Reading the interface between a nanobody and a DprA-like DNA processing protein

The surface that this binder covers is built mostly from helices, with a little loop at its edges. It mixes broad aromatic rings with acidic side chains, plus a few polar groups and a lysine. It belongs to the target, DprA-like DNA processing chain A from Actinomycetes, and the chain shown may be only one domain of that protein. The binder is a nanobody, a single antibody domain of 114 residues that meets its target mainly through three loops, CDR1, CDR2 and CDR3. Every structure and every outcome below is computed, not measured: the rankings rest on how a model scores the interface, and whether any of these proteins binds in reality is unknown.

Target sequence: MPNPIPAEAASPYRILVTGSRSWTDWVTVWTALEDAIEQAHAQGYARYVVVHGGAKGADELAAKFCEDQAGWYSDYGNQTLTEECHPADWGAPCRPTCRHGYKIRADRTQYCPTAGVYRNQAMVDLGADLCLAFQVGNSKGTADCIRRAEKAGIPVRRYQPLRAALPERTDHA

Starting binder sequence: DVQLQESGGGLVQAGGSLRLSCAASGSTDSIYSRGWWRQAPGKEREFVARIFVSGRTVLADSVKGRFTISIDSAENTLALQMNRLKPEDTAVYYCFADRGVDYWGQGTQVTVSS

Structure prediction before any mutation:
Amino acid sequence: MPNPIPAEAASPYRILVTGSRSWTDWVTVWTALEDAIEQAHAQGYARYVVVHGGAKGADELAAKFCEDQAGWYSDYGNQTLTEECHPADWGAPCRPTCRHGYKIRADRTQYCPTAGVYRNQAMVDLGADLCLAFQVGNSKGTADCIRRAEKAGIPVRRYQPLRAALPERTDHA
Amino acid sequence: DVQLQESGGGLVQAGGSLRLSCAASGSTDSIYSRGWWRQAPGKEREFVARIFVSGRTVLADSVKGRFTISIDSAENTLALQMNRLKPEDTAVYYCFADRGVDYWGQGTQVTVSS
């Protein structure tokens, strides 16, 4: 065979993670990621990027997966697992199109509640092959990211925690 | 806060079989994966086998077709069935559990005589 693997096989498989800040069921997050990577591997991928917003909860658990498990892929699988973090700029001034004012956290710092929406759209615009969604209750940030991923044609897999989580705090997740 | 205890090691002739067990106690209700590593004298620790909470397994190339990893859920016990043993399988075998932080057993000696 004279030619290298086709370009799509050499490109990383991108997994977008979105989820509630109150999500604590790390086993479900890690299992969902492992299942997605195994499926991508079966399709010919060897490089995987976990894309997330750097929030507490599901995002943090996905980041920990990458930190703890990347060595298994590189050392024993001839594969590469990396993380791509996109935190929201909550401290940035509200943009002119923002229809709300700033809000105040319990620690009295100010934030723009739309910053999460801007971050979600930016992540979706970078593209993903799959979105894994870990939503607790009516998490607005997670629901927003799901809608943007679906509009962009990104397949979305939704998960429920193995046991009930406490209701999410409503400050911007 | 997970305790792991290996058993089943010993001396066996080449071509023989052994079954290692690893009993887990303590906070075992969120273990993502379990498995076995081994270390021969003068060599680096070598991965042997891993089983995920989903039931999927991964084995090192050197043991595929000869070793099988399983969990006995009734006893919360990890097992490694080792068949067609070779002298190069001689090592201390360590059980591990991944609960977000790795836990390790004390090891059990397996010696395969030629």

Numbering runs sequentially along each chain, so the binder's numbers do not follow an antibody scheme. On the target, the helical part of the site includes Trp26, Val27, Trp30, Thr31, Glu34, Glu38, Lys64, Phe65, Asp68, Gln69, Trp72 and Tyr76, while Asp25 and Leu162 sit in loops. The model does not place the starting binder reliably, so its contacts cannot be listed. Each round compares a variant with the parent sequence, meaning the best design so far.

What happens when V58E + R99G puts an acid in place of Val58 in CDR2 and removes the side chain of Arg99 in CDR3? The contacts of both old residues are unknown, because the parent has no dependable placement. The variant ranks worse, and the parent sequence stays. It has no trustworthy placement either, but the pair makes the binder more negative, which may suit an acidic surface poorly.

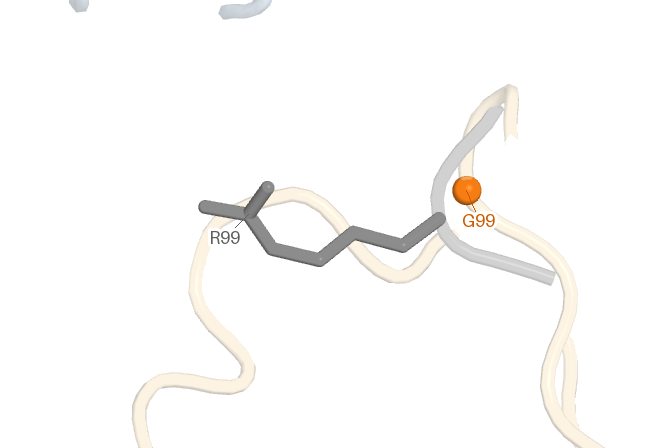
R99G in close-up, with the old side chain gray and the new one orange, the old binder laid onto the new pose, and no target residue near enough to draw. These views use one predicted model apiece and draw its polar contacts as dashes; the description keeps to bonds found in a majority of the models.

Can the parent sequence take D29Y + F52L + R99E, which changes one residue in each loop? Asp29 is in CDR1, Phe52 in CDR2 and Arg99 in CDR3, and none has a contact that can be relied on. Predicted affinity decreases, so nothing is carried forward. The new residues have no dependable contacts, and the three effects cannot be separated. Reversing the charge at 99 is one plausible cost.

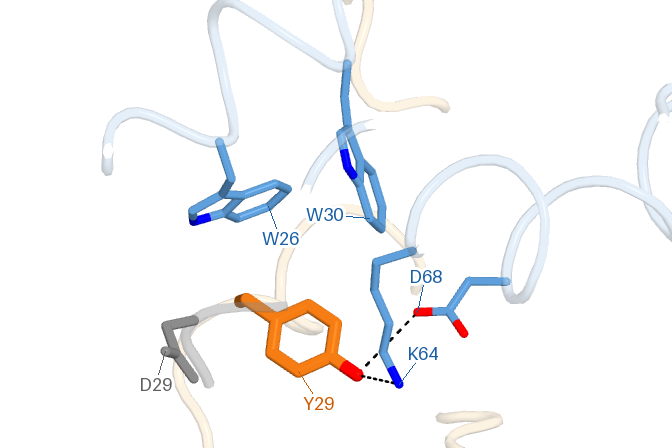
D29Y in close-up, the old binder laid onto the new pose, with target residues Trp26, Trp30, Lys64 and Asp68.

Is an aromatic ring more useful in CDR1 or in CDR3? Y32V + R99Y takes one away from position 32 and adds one at position 99, again with no reliable view of what Tyr32 or Arg99 touches. This variant scores below the parent sequence, which is kept. The contacts remain unresolved, though valine offers much less surface than tyrosine to a site rich in aromatic rings.

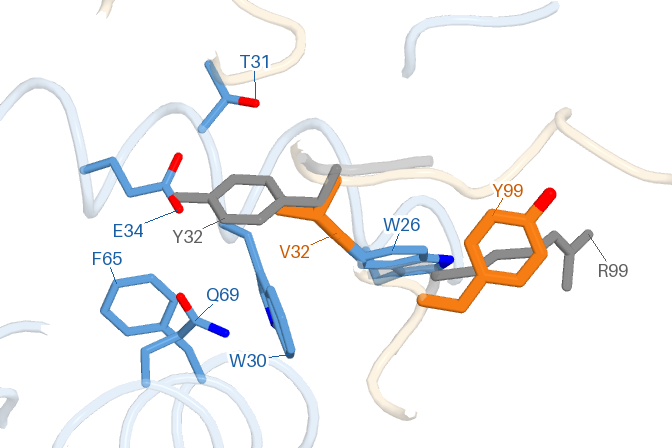
Y32V and R99Y in close-up, with target residues Trp26, Trp30, Thr31, Glu34, Phe65 and Gln69.

How does CDR3 respond to F96L + D98S, which trades a ring for a smaller greasy chain and an acid for a small neutral group? The model gives no firm contacts for Phe96 or Asp98. The pair is predicted to diminish binding, and the parent sequence is unchanged. With no settled placement before or after, the contacts offer no explanation.

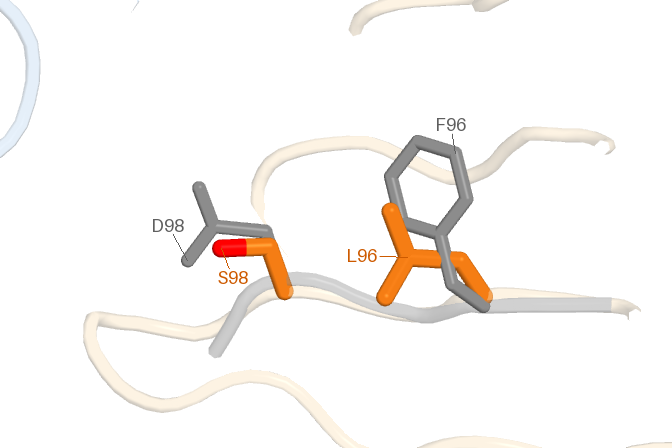
D98S and F96L in close-up, the old binder laid onto the new pose, with no target residue near enough to draw.

Does CDR2 need the long, charged side chain of Arg50, or would R50A + V53I serve as well, with a slightly larger residue at 53? The partners of Arg50 and Val53 are not known at this stage. Predicted affinity is lower, and both replacements are dropped. Alanine gives up arginine's positive charge and its reach, a likely loss beside acidic residues, although V53I may share the blame.

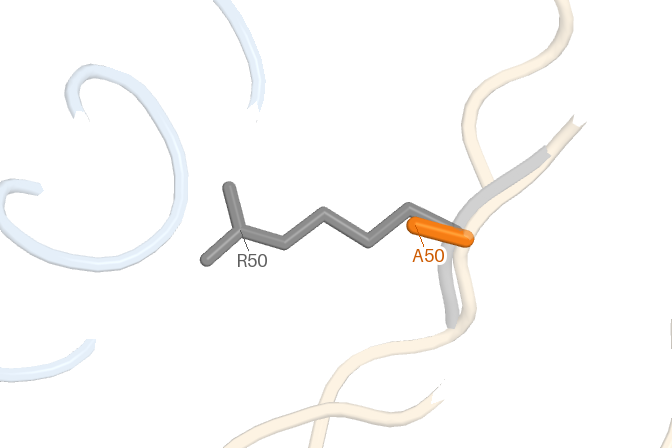
R50A in close-up, the old binder laid onto the new pose, with no target residue near enough to draw.

What does S30F + D98N + R99G do, adding a ring in CDR1, neutralizing an acid in CDR3 and stripping a charge beside it? Ser30, Asp98 and Arg99 all lack a dependable contact. The triple variant ranks worse than the parent sequence, which remains in place. Its own contacts are just as uncertain, so no single replacement can be held responsible.

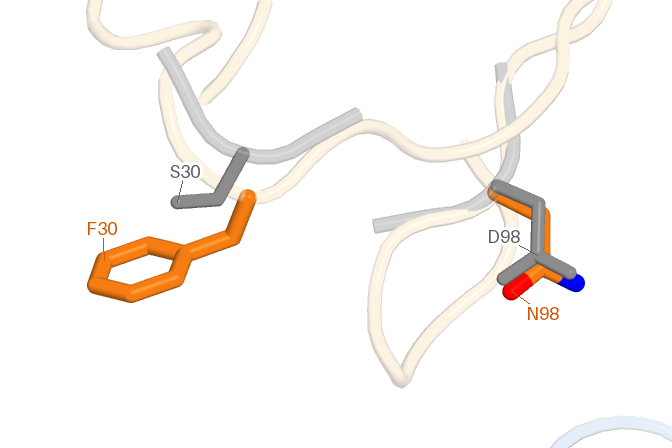
D98N and S30F in close-up, the old binder laid onto the new pose, with no target residue near enough to draw.

Can position 56 in CDR2 carry a negative charge? R56D + F96M tests that along with a flexible, non-aromatic chain at 96, and neither Arg56 nor Phe96 has a known partner. The result scores below the parent sequence, so both old residues stay. The placement is still unclear, but an aspartate facing an acidic patch would be expected to meet repulsion.

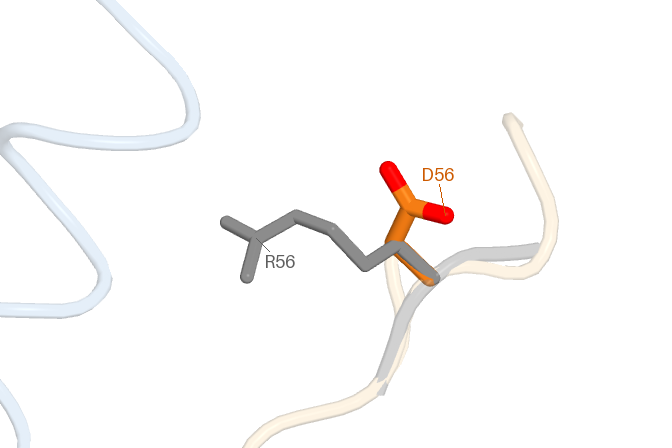
R56D in close-up, the old binder laid onto the new pose, with no target residue near enough to draw.

Would a more polar CDR3 tip help? R99E + G100N swaps a positive charge for a negative one and gives Gly100 a side chain, and the contacts of both old residues are unresolved. Predicted binding gets worse, and the parent sequence holds. The new contacts are no clearer. Arg99 has now been replaced by Gly, Glu and Tyr without gain, but always alongside other changes.

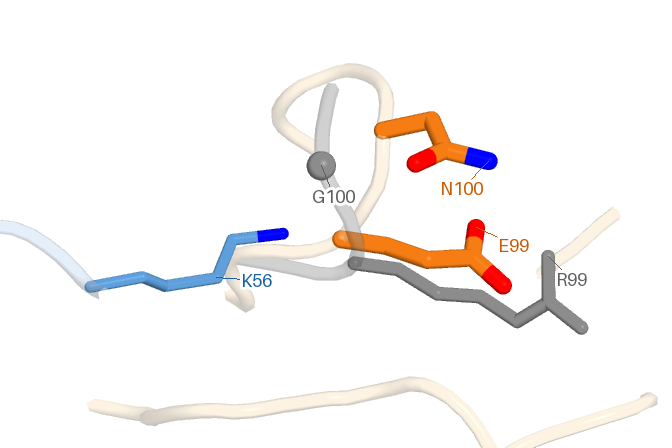
G100N and R99E in close-up, the old binder laid onto the new pose, with target residue Lys56.

What if the two phenylalanines at 52 and 96 give way to F52M + F96Y, a flexible chain in CDR2 and a ring with a hydroxyl in CDR3? Neither Phe52 nor Phe96 has a contact that can be trusted. This variant ranks better, and both replacements enter the parent sequence. The model now settles on a placement in which Met52 lies against Glu34 and Tyr96 against Trp72. Tyrosine keeps an aromatic face for the tryptophan, which may help, but the pair cannot be split.

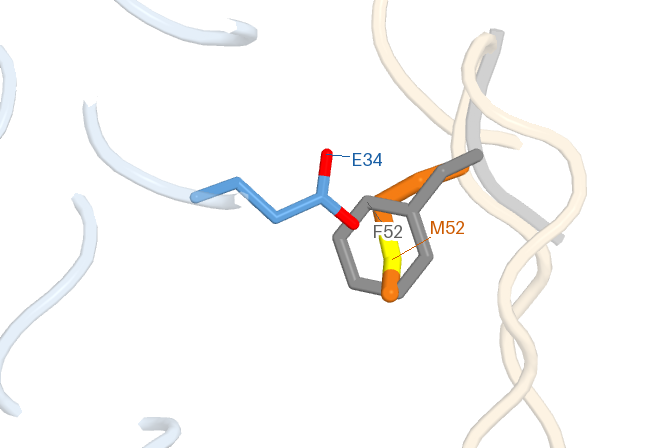
F52M in close-up, with target residue Glu34.

How does CDR1 behave under S30R + Y32F? In the parent sequence Ser30 only grazes Trp26 and Val27, while Tyr32 rests on Trp26 and Trp30. The double replacement is predicted to boost binding, and both changes are kept. Arg30 forms a salt bridge with Asp25 and also covers Val27 and Leu162. Phe32 reaches Trp26, Trp30, Glu34, Phe65 and Gln69. In CDR2, Val53 now meets Thr31, Ser54 meets Glu34 and Arg56 meets Tyr73. Opposite charges at 30 and 25 are a likely part of the gain, though Y32F may contribute as much.

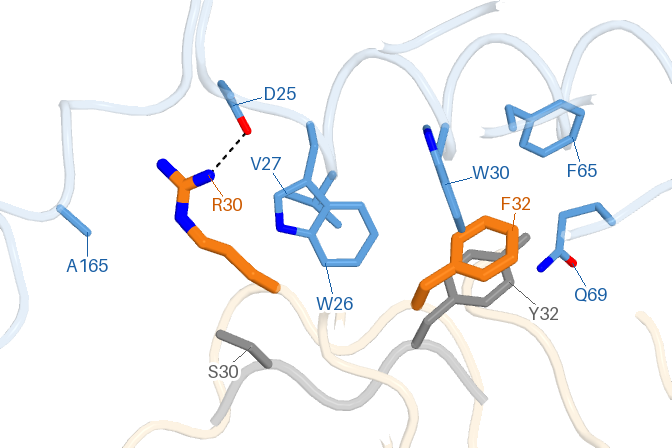
Y32F and S30R in close-up, with target residues Asp25, Trp26, Val27, Trp30, Phe65, Gln69 and Ala165.

Does CDR3 tolerate two charges of opposite sign, Y96R + G100D? In the current parent, Tyr96 has no lasting contact with the target, and Gly100 only brushes Trp26. Predicted affinity is far lower, and the parent sequence is retained. The model no longer gives a reliable placement, so no new contacts can be read. An added acid near an acidic surface is a possible cause, but Y96R cannot be excluded.

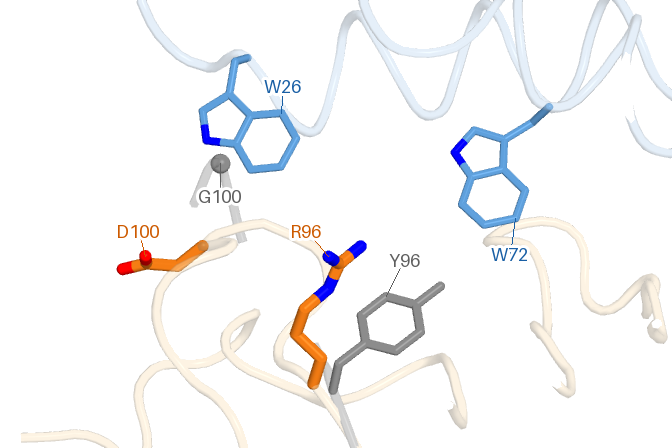
G100D and Y96R in close-up, the variant laid onto the earlier design's pose, with target residues Trp26 and Trp72.

Is any positive charge good enough at position 50? R50K + D98H keeps the charge there and puts histidine in CDR3. Arg50 hydrogen-bonds to Gln69 and lies against Trp72, whereas Asp98 makes only slight contact with Trp26 and Trp30. The variant ranks far worse and goes no further. Confidence in the placement is lost again. Lysine lacks arginine's broad, flat end group, which may matter where one side chain serves both a polar partner and a ring, though D98H clouds the reading.

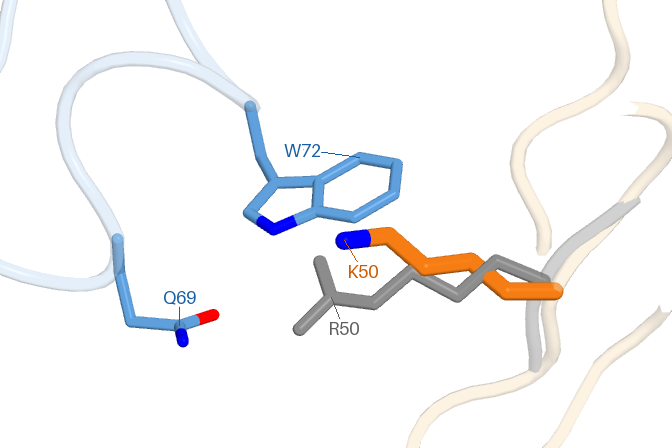
R50K in close-up, the variant laid onto the earlier design's pose, with target residues Gln69 and Trp72.

Does Arg30 work through its charge or merely its length? R30M + G100P replaces it with an uncharged chain and stiffens CDR3. Arg30 holds the salt bridge with Asp25 and covers Val27 and Leu162, while Gly100 just brushes Trp26. Predicted affinity decreases, and Arg30 and Gly100 remain. The binder shifts: Met30 rests on Trp26 and Val27, Pro100 rests on Trp26, and Asp98 gains a hydrogen bond to Gln69, but Ser54 and Arg56 lose their contacts with Glu34 and Tyr73. Methionine cannot replace the lost salt bridge, a probable share of the cost.

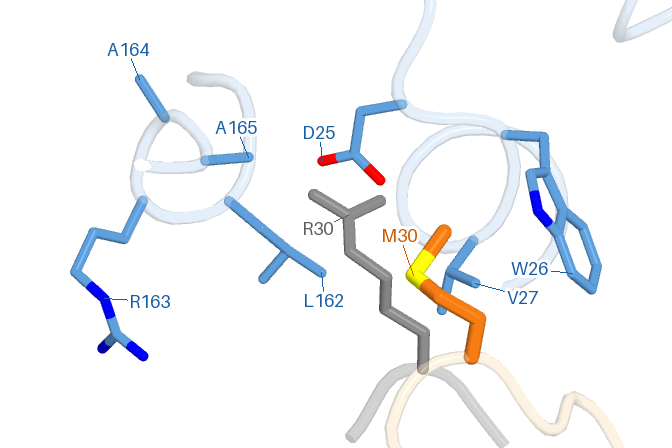
R30M in close-up, with target residues Asp25, Trp26, Val27, Leu162, Arg163, Ala164 and Ala165.

What follows from M52F + D98N + V101R, which returns the original ring to CDR2, neutralizes an acid in CDR3 and adds a positive charge nearby? Met52 touches Glu34, Asp98 lightly touches Trp26 and Trp30, and Val101 has no lasting contact. This variant scores far above the parent sequence, and all three replacements are carried forward. The binder shifts so that Phe52 covers Glu34 and Trp72, Asn98 hydrogen-bonds to Asp68, and Arg101 skims Asp68. The framework residue Trp37 now meets Trp72 and Tyr76, with a hydrogen bond to Tyr76, while Ser54 gives up its contacts with Glu34 and Arg56 its contact with Tyr73. Removing a negative charge close to Asp68 probably helps, but the three changes act together.

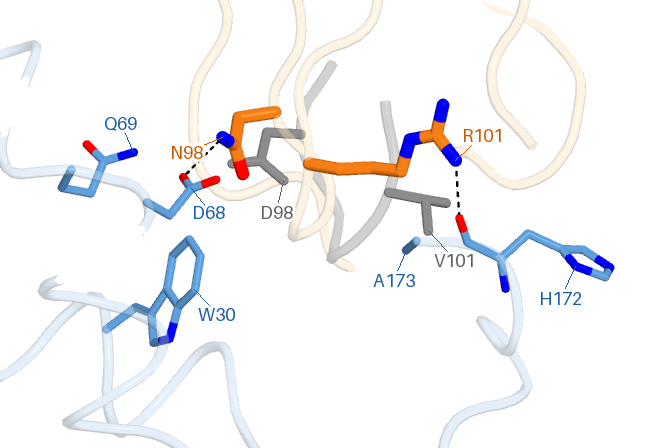
D98N and V101R in close-up, with target residues Trp30, Asp68, Gln69, His172 and Ala173.

Can a longer polar side chain at 54 strengthen CDR2? D29I + S54N combines it with a greasy residue in CDR1. Asp29 has no lasting contact, and Ser54 only grazes Thr31 and Glu34. The pair ranks far worse, so the parent sequence stands. Ile29 still finds no steady partner. Asn54 does gain hydrogen bonds to Glu34 and Asp35, yet Trp37 loses its hydrogen bond to Tyr76. That loss may contribute, but the contacts do not fully account for so large a drop.

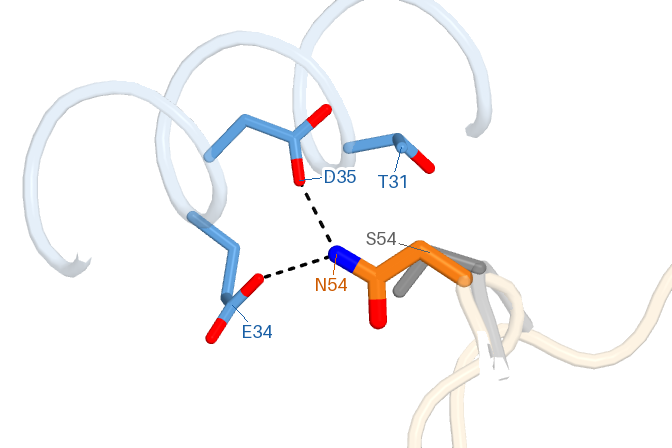
S54N in close-up, with target residues Thr31, Glu34 and Asp35.

How much depends on the polar end of CDR3? N98I + R101H replaces Asn98, which hydrogen-bonds to Asp68, and Arg101, which barely reaches the same residue. Predicted affinity falls far below that of the parent sequence, and both old residues are kept. No dependable contacts remain to describe. Isoleucine's side chain cannot hydrogen-bond to Asp68, a likely part of the loss, with R101H as a second suspect.

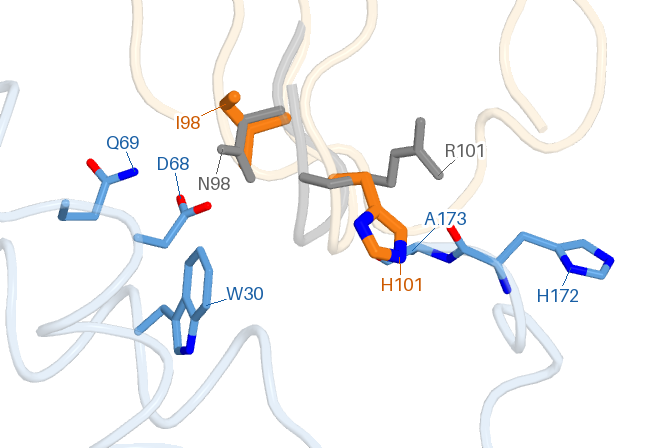
N98I and R101H in close-up, the variant laid onto the earlier design's pose, with target residues Trp30, Asp68, Gln69, His172 and Ala173.

Does position 32 need a ring, or only a greasy side chain of similar bulk? F32M + Y103F asks this while removing a hydroxyl in CDR3. Phe32 lies against Trp26, Trp30 and Glu34, and Tyr103 has no steady contact. The variant is predicted to diminish binding greatly, and it is set aside. The model loses its firm placement of the binder. Methionine lacks the flat aromatic face that phenylalanine offers to two tryptophans, which is the likelier cause, although Y103F is not tested alone.

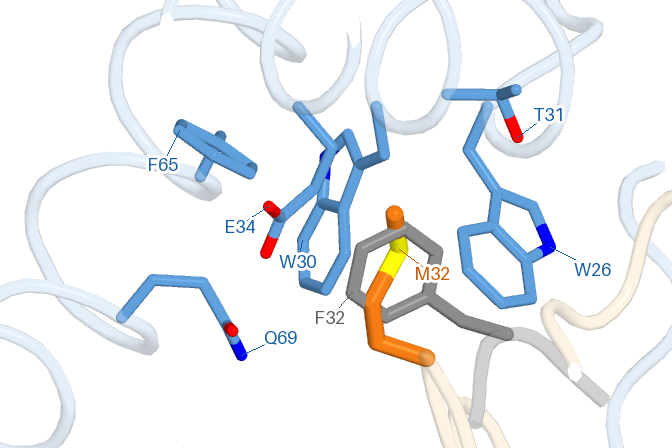
F32M in close-up, with target residues Trp26, Trp30, Thr31, Glu34, Phe65 and Gln69.

The best-ranked design is therefore the parent sequence left standing here. It differs from the start by S30R + Y32F + F96Y + D98N + V101R, with position 52 back to its original phenylalanine. It ranks far better than the starting binder, and the model is now confident of the interface.

Final binder sequence: DVQLQESGGGLVQAGGSLRLSCAASGSTDRIFSRGWWRQAPGKEREFVARIFVSGRTVLADSVKGRFTISIDSAENTLALQMNRLKPEDTAVYYCYANRGRDYWGQGTQVTVSS

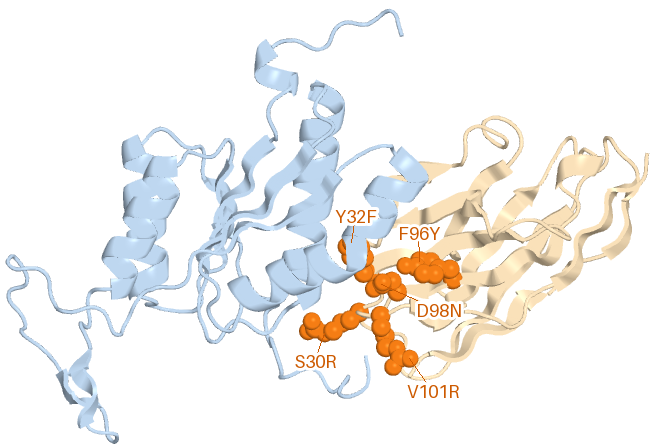
The whole final complex, with the target pale blue, the binder pale orange and the side chains that differ from the start as orange spheres.

What does this target want from a binder? The predictions favor aromatic rings on its tryptophans and positive or neutral polar groups beside its acids. At position 32, phenylalanine covers Trp26 and Trp30, and the variants with valine or methionine there rank worse. At 52, phenylalanine spans Glu34 and Trp72 in the final design. Methionine was acceptable in an earlier setting, so the best residue there depends on its neighbors. The framework residues Trp37 and Phe47 add rings against Trp72 and Tyr76, and Val58 also touches Trp72.

Arginine is favored at 30, where it pairs with Asp25, and at 50, where it meets Gln69 and Trp72. Arg56 forms salt bridges with Glu34 and Glu38. At 98, asparagine's hydrogen bond to Asp68 looks useful, though D98N succeeded only in company and in one of its two appearances. The roles of Tyr96 and Arg101 are less certain, since their final contacts are weak or absent.

The predictions advise against new acids on this face: every variant carrying one, at 56, 58, 99 or 100, ranks worse, though always with a second change. They also speak against filling Gly100, and against assuming that an extra hydrogen bond, as at 54, must help. Asp102 still sits close to the like-charged Asp68, a tension that no round addresses directly.